Substitutions in a minibinder against a Nitratireductor DUF2849 protein

The binder covered a surface made of two adjoining regions on the DUF2849 domain-containing protein from Nitratireductor sp. One was a helical stretch near the C-terminus, where arginines lay beside nonpolar side chains and threonines. The other was a patch of loops and short strands carrying both charged and nonpolar residues. The binder was a helical protein of 82 residues.

Target sequence: MKTITANRLKDGAVVWLTTSGWETSISRAAVLSASDAVDAGLETAARALANREVVEVAAIDVTLDENRQPVPVRLRERIRAFGPTITADPQIAQSLVA

Starting binder: SLSPKEKHELIKRLAKEEARKVYEIAKKAKERGEPLSDLEVHAQVKEAIKNVLRGIGEPEDVDSDEGEMAKQYIMADYLANQ

The predicted pose of the binder on its target:
Amino acid sequence: MKTITANRLKDGAVVWLTTSGWETSISRAAVLSASDAVDAGLETAARALANREVVEVAAIDVTLDENRQPVPVRLRERIRAFGPTITADPQIAQSLVA
Amino acid sequence: SLSPKEKHELIKRLAKEEARKVYEIAKKAKERGEPLSDLEVHAQVKEAIKNVLRGIGEPEDVDSDEGEMAKQYIMADYLANQ
């Protein structure tokens, strides 16, 4: 499953492609499974890039959690979605105790 | 060597310093009547990310985990200076 992410050019904010445009919360992101749906999303993102609305467009791998919310597979994308502080708390605290 | 927590705090501190530098560059450009475009600010932020990565002894890979951390802290501090 994929979502499409970019950075909004005006302020650098991480944004996610939804059915109604770009939003700052991954919880609103369109979750894309079929290759034609991914291609259509990338075409929409390419237009936003050409219009200088966003930069650094990427389709990323996600899974759904127990609340049907998209969660990025890679740590880099989890940092994008949930903020850099996630690296400080759960994993670091566990590593330090162990 | 730095613990993960110490690395995180160093990234945050260096990102604050780099964001200040980007802000001063943008401010001076505006004072000269040649304000940076949004794309030019974006390019300055990429250089700032590389500077943070170098400062913590990591490869200058802006797409790394540390690169994304740096980017988010740089942008937050840059906007706060505005």

All structures and outcomes here are likely but unverified predictions from a structural model, not measurements. Each variant was built on and compared with the incumbent, the best design up to that point.

1. Q72D+Y73M changed neighbours in binder helix 3. Q72 had hydrogen-bonded to the backbone of target I79, and both residues had rested against target P84. Under this pair, the interface was predicted to become far weaker. The variant could not be placed reliably on the target. Aspartate may have been too short for the backbone bond, and methionine a poor substitute for a ring against proline, but the two effects could not be separated.

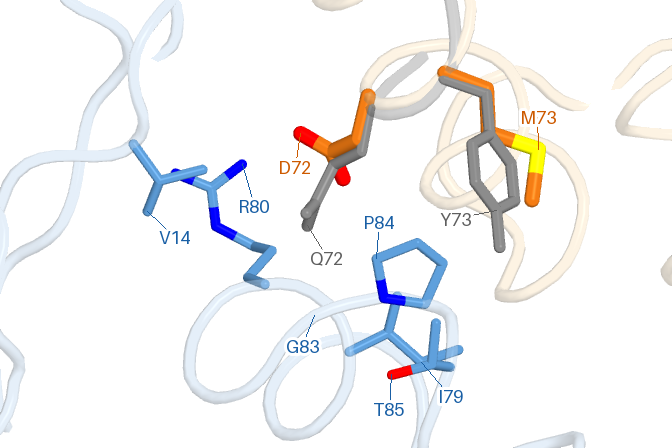
Q72D+Y73M near target I79, P84 and T85, with the variant laid onto the earlier pose, old side chains in gray, new ones in orange and target residues in blue. Here and below, any dashes link polar atoms that lie close in one sampled model; the text follows the consensus of the predictions, so the two can differ.

2. D38S altered a residue in binder helix 2 that lay against target L9. The resulting complex was likely looser than the incumbent's. Serine still touched L9, so the contacts did not explain the decline. The aspartate's negative charge may have suited the nearby target K10, although no salt bridge was modelled.

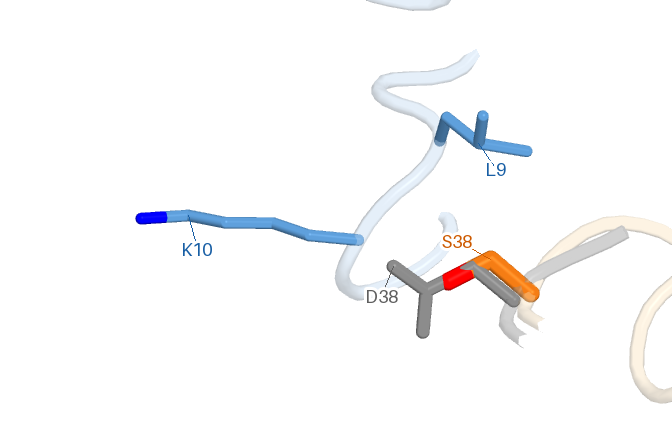
D38S beside target L9 and K10.

3. D63E lengthened a binder loop residue that held target R76 through a backbone hydrogen bond and a salt bridge. The variant was predicted to engage the target about as strongly as the incumbent did, and was not kept. Glutamate retained the backbone bond and lost the salt bridge, suggesting that this charge pair contributed little.

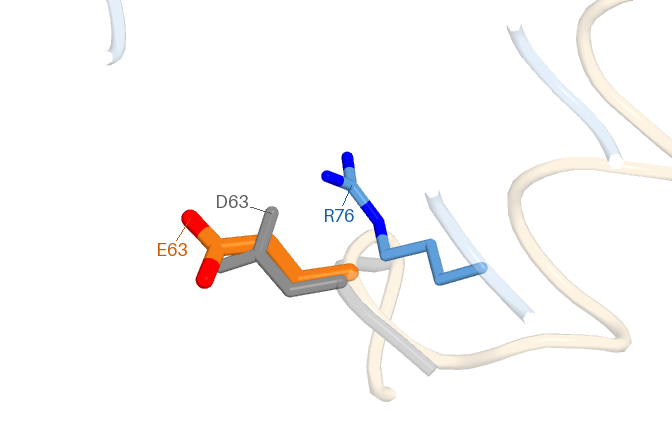
D63E beside target R76.

4. D65P+E68D changed the early part of binder helix 3. D65 had touched target L75 and hydrogen-bonded to the backbone of target R76. E68 had lain along target R76, I79 and R80, forming salt bridges with both arginines. With these substitutions, the modelled interface became much weaker, and no dependable binding position emerged. Proline cannot reproduce aspartate's hydrogen bonding, and aspartate has less reach than glutamate, so either change could have been responsible.

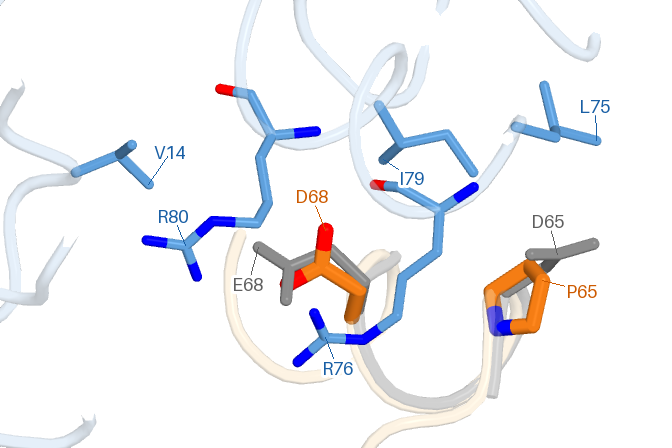
D65P+E68D near target L75, R76, I79 and R80, with the variant laid onto the earlier pose.

5. H8N replaced a histidine in binder helix 1 that touched target T85 and hydrogen-bonded to target T87. The complex was likely tighter, and this variant became the incumbent. Asparagine kept a bond to T87, added one to the backbone of target P84 and touched target A88. Binder K5 also reached A88, while binder Y73 met T85. Removing the bulky ring may have let the binder settle better against this stretch.

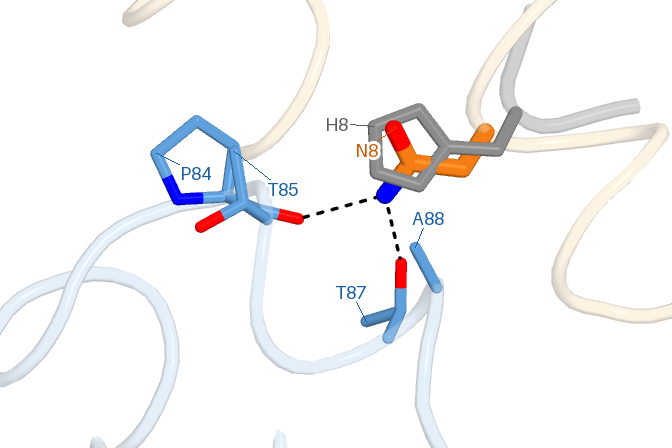
H8N among target P84, T85, T87 and A88.

6. E68A trimmed the binder glutamate that spanned target R76, I79 and R80. The variant was predicted to engage the target far less strongly than the incumbent did. Its placement became uncertain, probably because a methyl group could neither pair with the arginines nor cover the isoleucine.

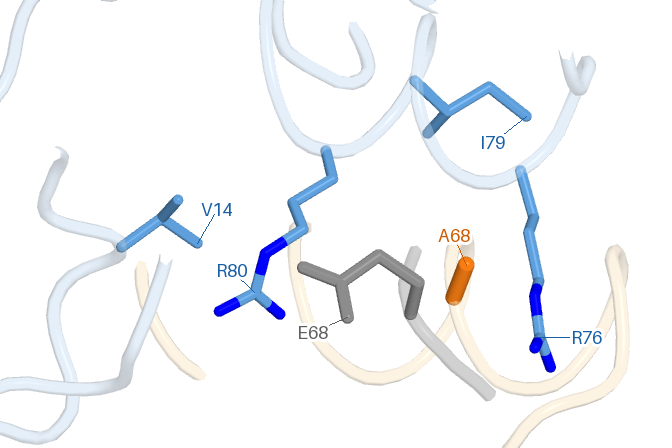
E68A facing target R76, I79 and R80.

7. D38Y+D63E changed binder D38, which now touched target L9 and K10, together with binder D63, a partner of target R76. Under this pair, the interface was expected to become far weaker. Tyrosine still touched L9 and K10, and glutamate kept only the backbone bond to R76. Binder H42 no longer leaned on target E56. Since D63E alone had been neutral on the starting design, tyrosine was the likelier cause, perhaps through its bulk or, as with serine, the missing charge.

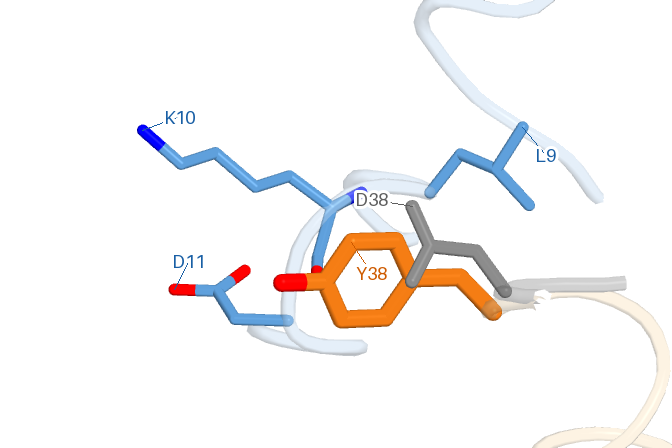
D38Y beside target L9, K10 and D11.

8. E68Q+M75P altered the binder glutamate between target R76 and R80, and a binder methionine that only grazed target D11 and G12. The complex was likely much looser than the incumbent's, and the model found no convincing arrangement for it. Glutamine preserved length but removed charge, while proline could have disrupted helix 3. Neither substitution was tested alone.

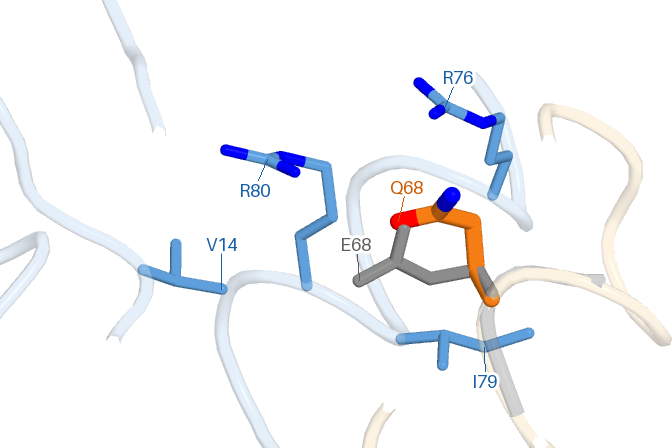
E68Q near target R76, I79 and R80, with the variant laid onto the earlier pose.

9. E68Y put an aromatic ring where the binder glutamate had met target R76, I79 and R80. This variant was predicted to engage the target far less strongly than the incumbent did. It had no trustworthy bound position. Tyrosine can stack against arginine, but here that apparently could not replace a flexible, negatively charged side chain.

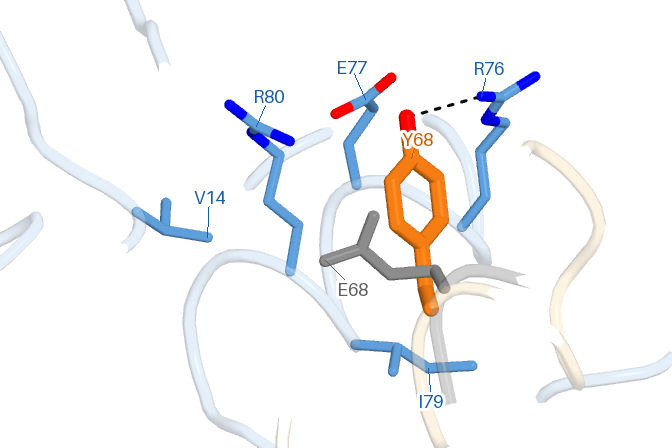
E68Y facing target R76, E77, I79 and R80.

10. D63N+M75W changed the binder aspartate paired with target R76 and the binder methionine that brushed target D11 and G12. Under these substitutions, the interface was predicted to become far stronger, and the variant became the incumbent. Asparagine kept the backbone bond to R76 and exchanged the salt bridge for a hydrogen bond. Tryptophan lay against D11 and G12. Binder H42 left target E56 to touch target L9 and bond to its backbone. A broad ring plausibly suited the surface left open by a glycine, but the gain belonged to the pair, since neither substitution was isolated.

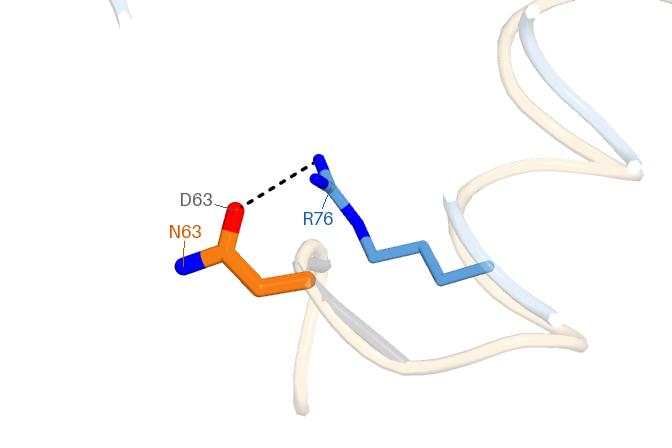
D63N beside target R76.

11. R20E+A76K changed residues in binder helices 1 and 3, neither in steady contact with the target. The complex was likely about as tight as the incumbent's, and the pair was not kept. The new side chains also stayed clear of the target. The salt bridge from binder K46 to target E56 and the contact from binder Y73 to target T85 disappeared, suggesting that neither was essential.

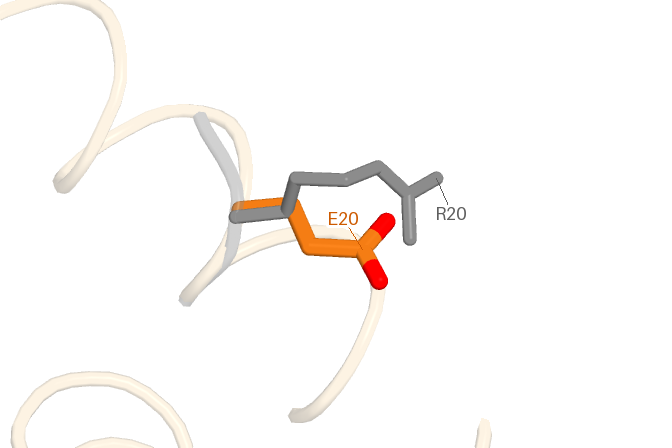
R20E, with no target residue close enough to be drawn.

12. Y73L replaced the binder ring that rested on target P84 and T85. The variant was predicted to engage the target less strongly than the incumbent did. Leucine touched only P84. Binder Q72 gained contact with target I79, but binder K5 left target A88, binder N8 lost its bond to the P84 backbone, and the K46 salt bridge to target E56 disappeared. The flat ring may have covered the proline better and helped position helix 1.

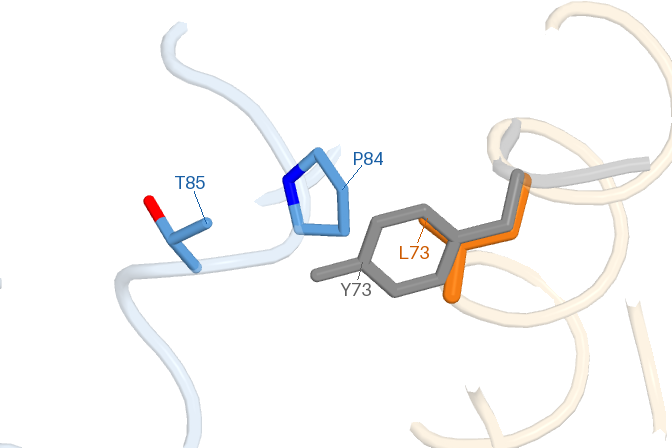
Y73L beside target P84 and T85.

13. N8D added charge to the binder residue that hydrogen-bonded to target P84 and T87 and touched target A88. Under N8D, the modelled interface became neither clearly stronger nor weaker, and the incumbent stayed. Aspartate kept only the A88 contact, and binder Y73 slipped off target T85. The asparagine's hydrogen bonds therefore seemed dispensable.

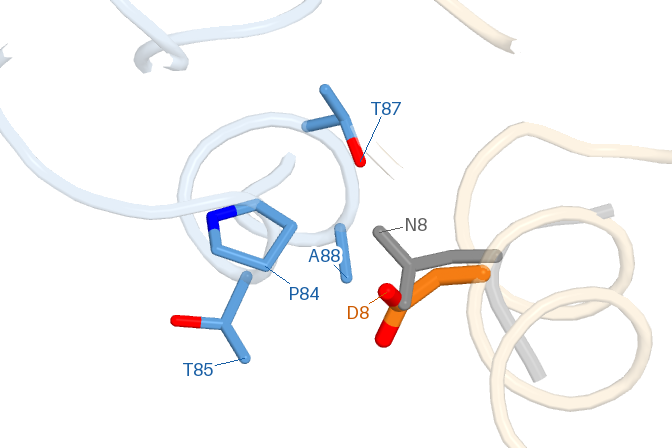
N8D among target P84, T85, T87 and A88.

14. M69F replaced the methionine in binder helix 3 that nestled among target I79, P84 and T87. The complex was likely far looser than the incumbent's. The binder shifted, and phenylalanine touched only P84. Binder K5 lost target A88, and binder N8 lost its bonds to P84 and T87. The rigid ring probably could not fit a space to which methionine had conformed.

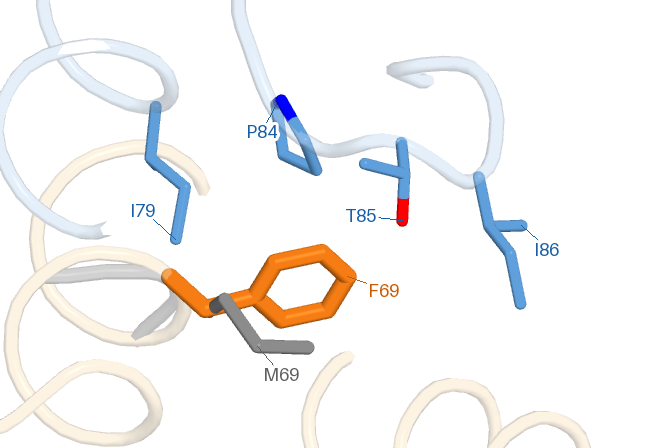
M69F near target I79, P84, T85 and I86, with the old binder laid onto the new pose.

15. N8L put a nonpolar side chain in place of the binder asparagine that met target P84, T87 and A88. The variant was predicted to engage the target about as strongly as the incumbent did, and was not kept. Leucine lay against target P84 and T85 without hydrogen bonds, and binder Y73 left T85. With asparagine, aspartate and leucine faring alike, the earlier gain probably came from removing histidine.

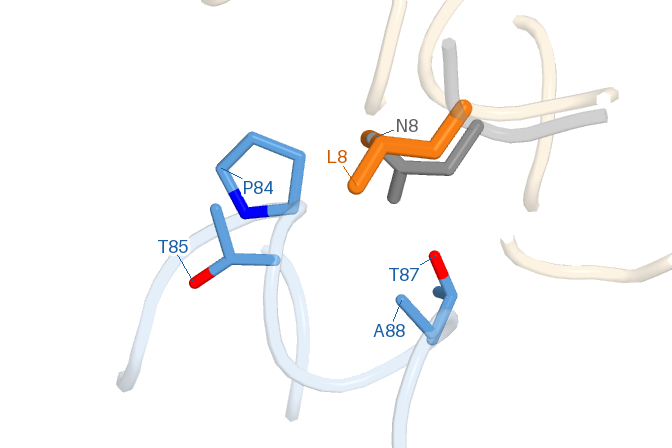
N8L among target P84, T85, T87 and A88.

16. E68D shortened the binder side chain that ran along target R76, I79 and R80, while preserving its charge. Under E68D, the interface was predicted to become far weaker. Aspartate kept the salt bridge to R80 but lost the one to R76, along with the close fit against these residues. Binder N63 also lost its side-chain bond to R76. The position apparently needed reach as well as charge, and this substitution may have been enough to explain variant 4.

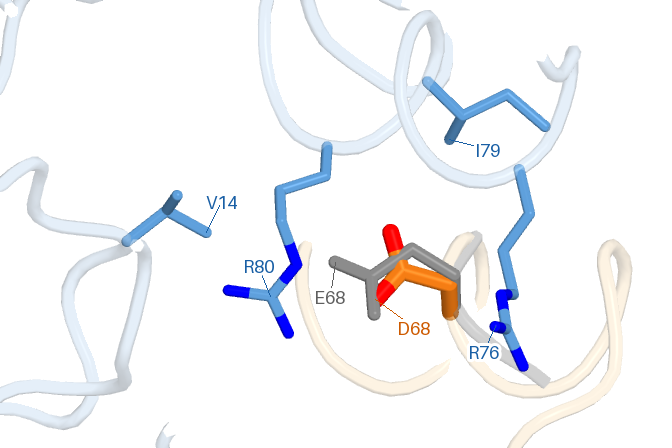
E68D facing target R76, I79 and R80.

The best design overall was variant 10, carrying H8N+D63N+M75W. Its interface was modelled with confidence, and it was predicted to bind far better than the starting binder.

Final binder: SLSPKEKNELIKRLAKEEARKVYEIAKKAKERGEPLSDLEVHAQVKEAIKNVLRGIGEPEDVNSDEGEMAKQYIWADYLANQ

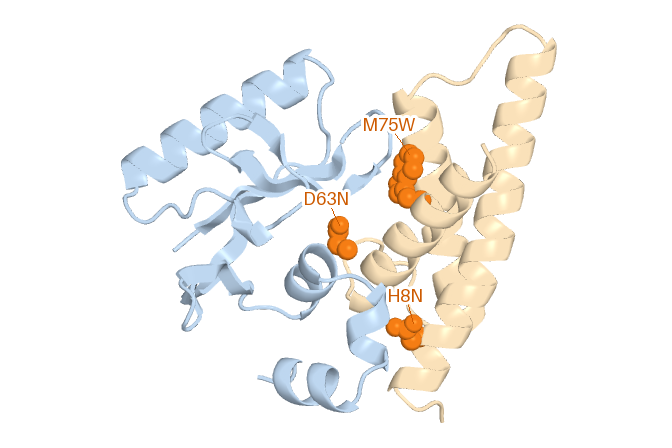
The final complex, with the target in pale blue, the binder in pale orange and the side chains that differ from the start as orange spheres.

Against the target's helical stretch, the predictions favored a glutamate at binder position 68, long enough to pair with both R76 and R80 while lying along I79. Every variant that replaced it fared far worse. They also favored a flexible methionine at binder position 69 among target I79, P84 and T87, and tyrosine over leucine at position 73 against P84. Binder D65 and Q72 bonded to the target backbone, but were changed only in pairs, leaving their individual value uncertain.

At the target's loop patch, the predictions favored aspartate at binder position 38, beside L9 and K10. They favored tryptophan at binder position 75, over target D11 and G12, in combination with asparagine at position 63 beside target R76. Binder position 8 accepted polar, acidic or nonpolar side chains of moderate size. The choices to avoid were histidine at 8, serine or tyrosine at 38, phenylalanine at 69, leucine at 73, and a shorter or uncharged residue at 68.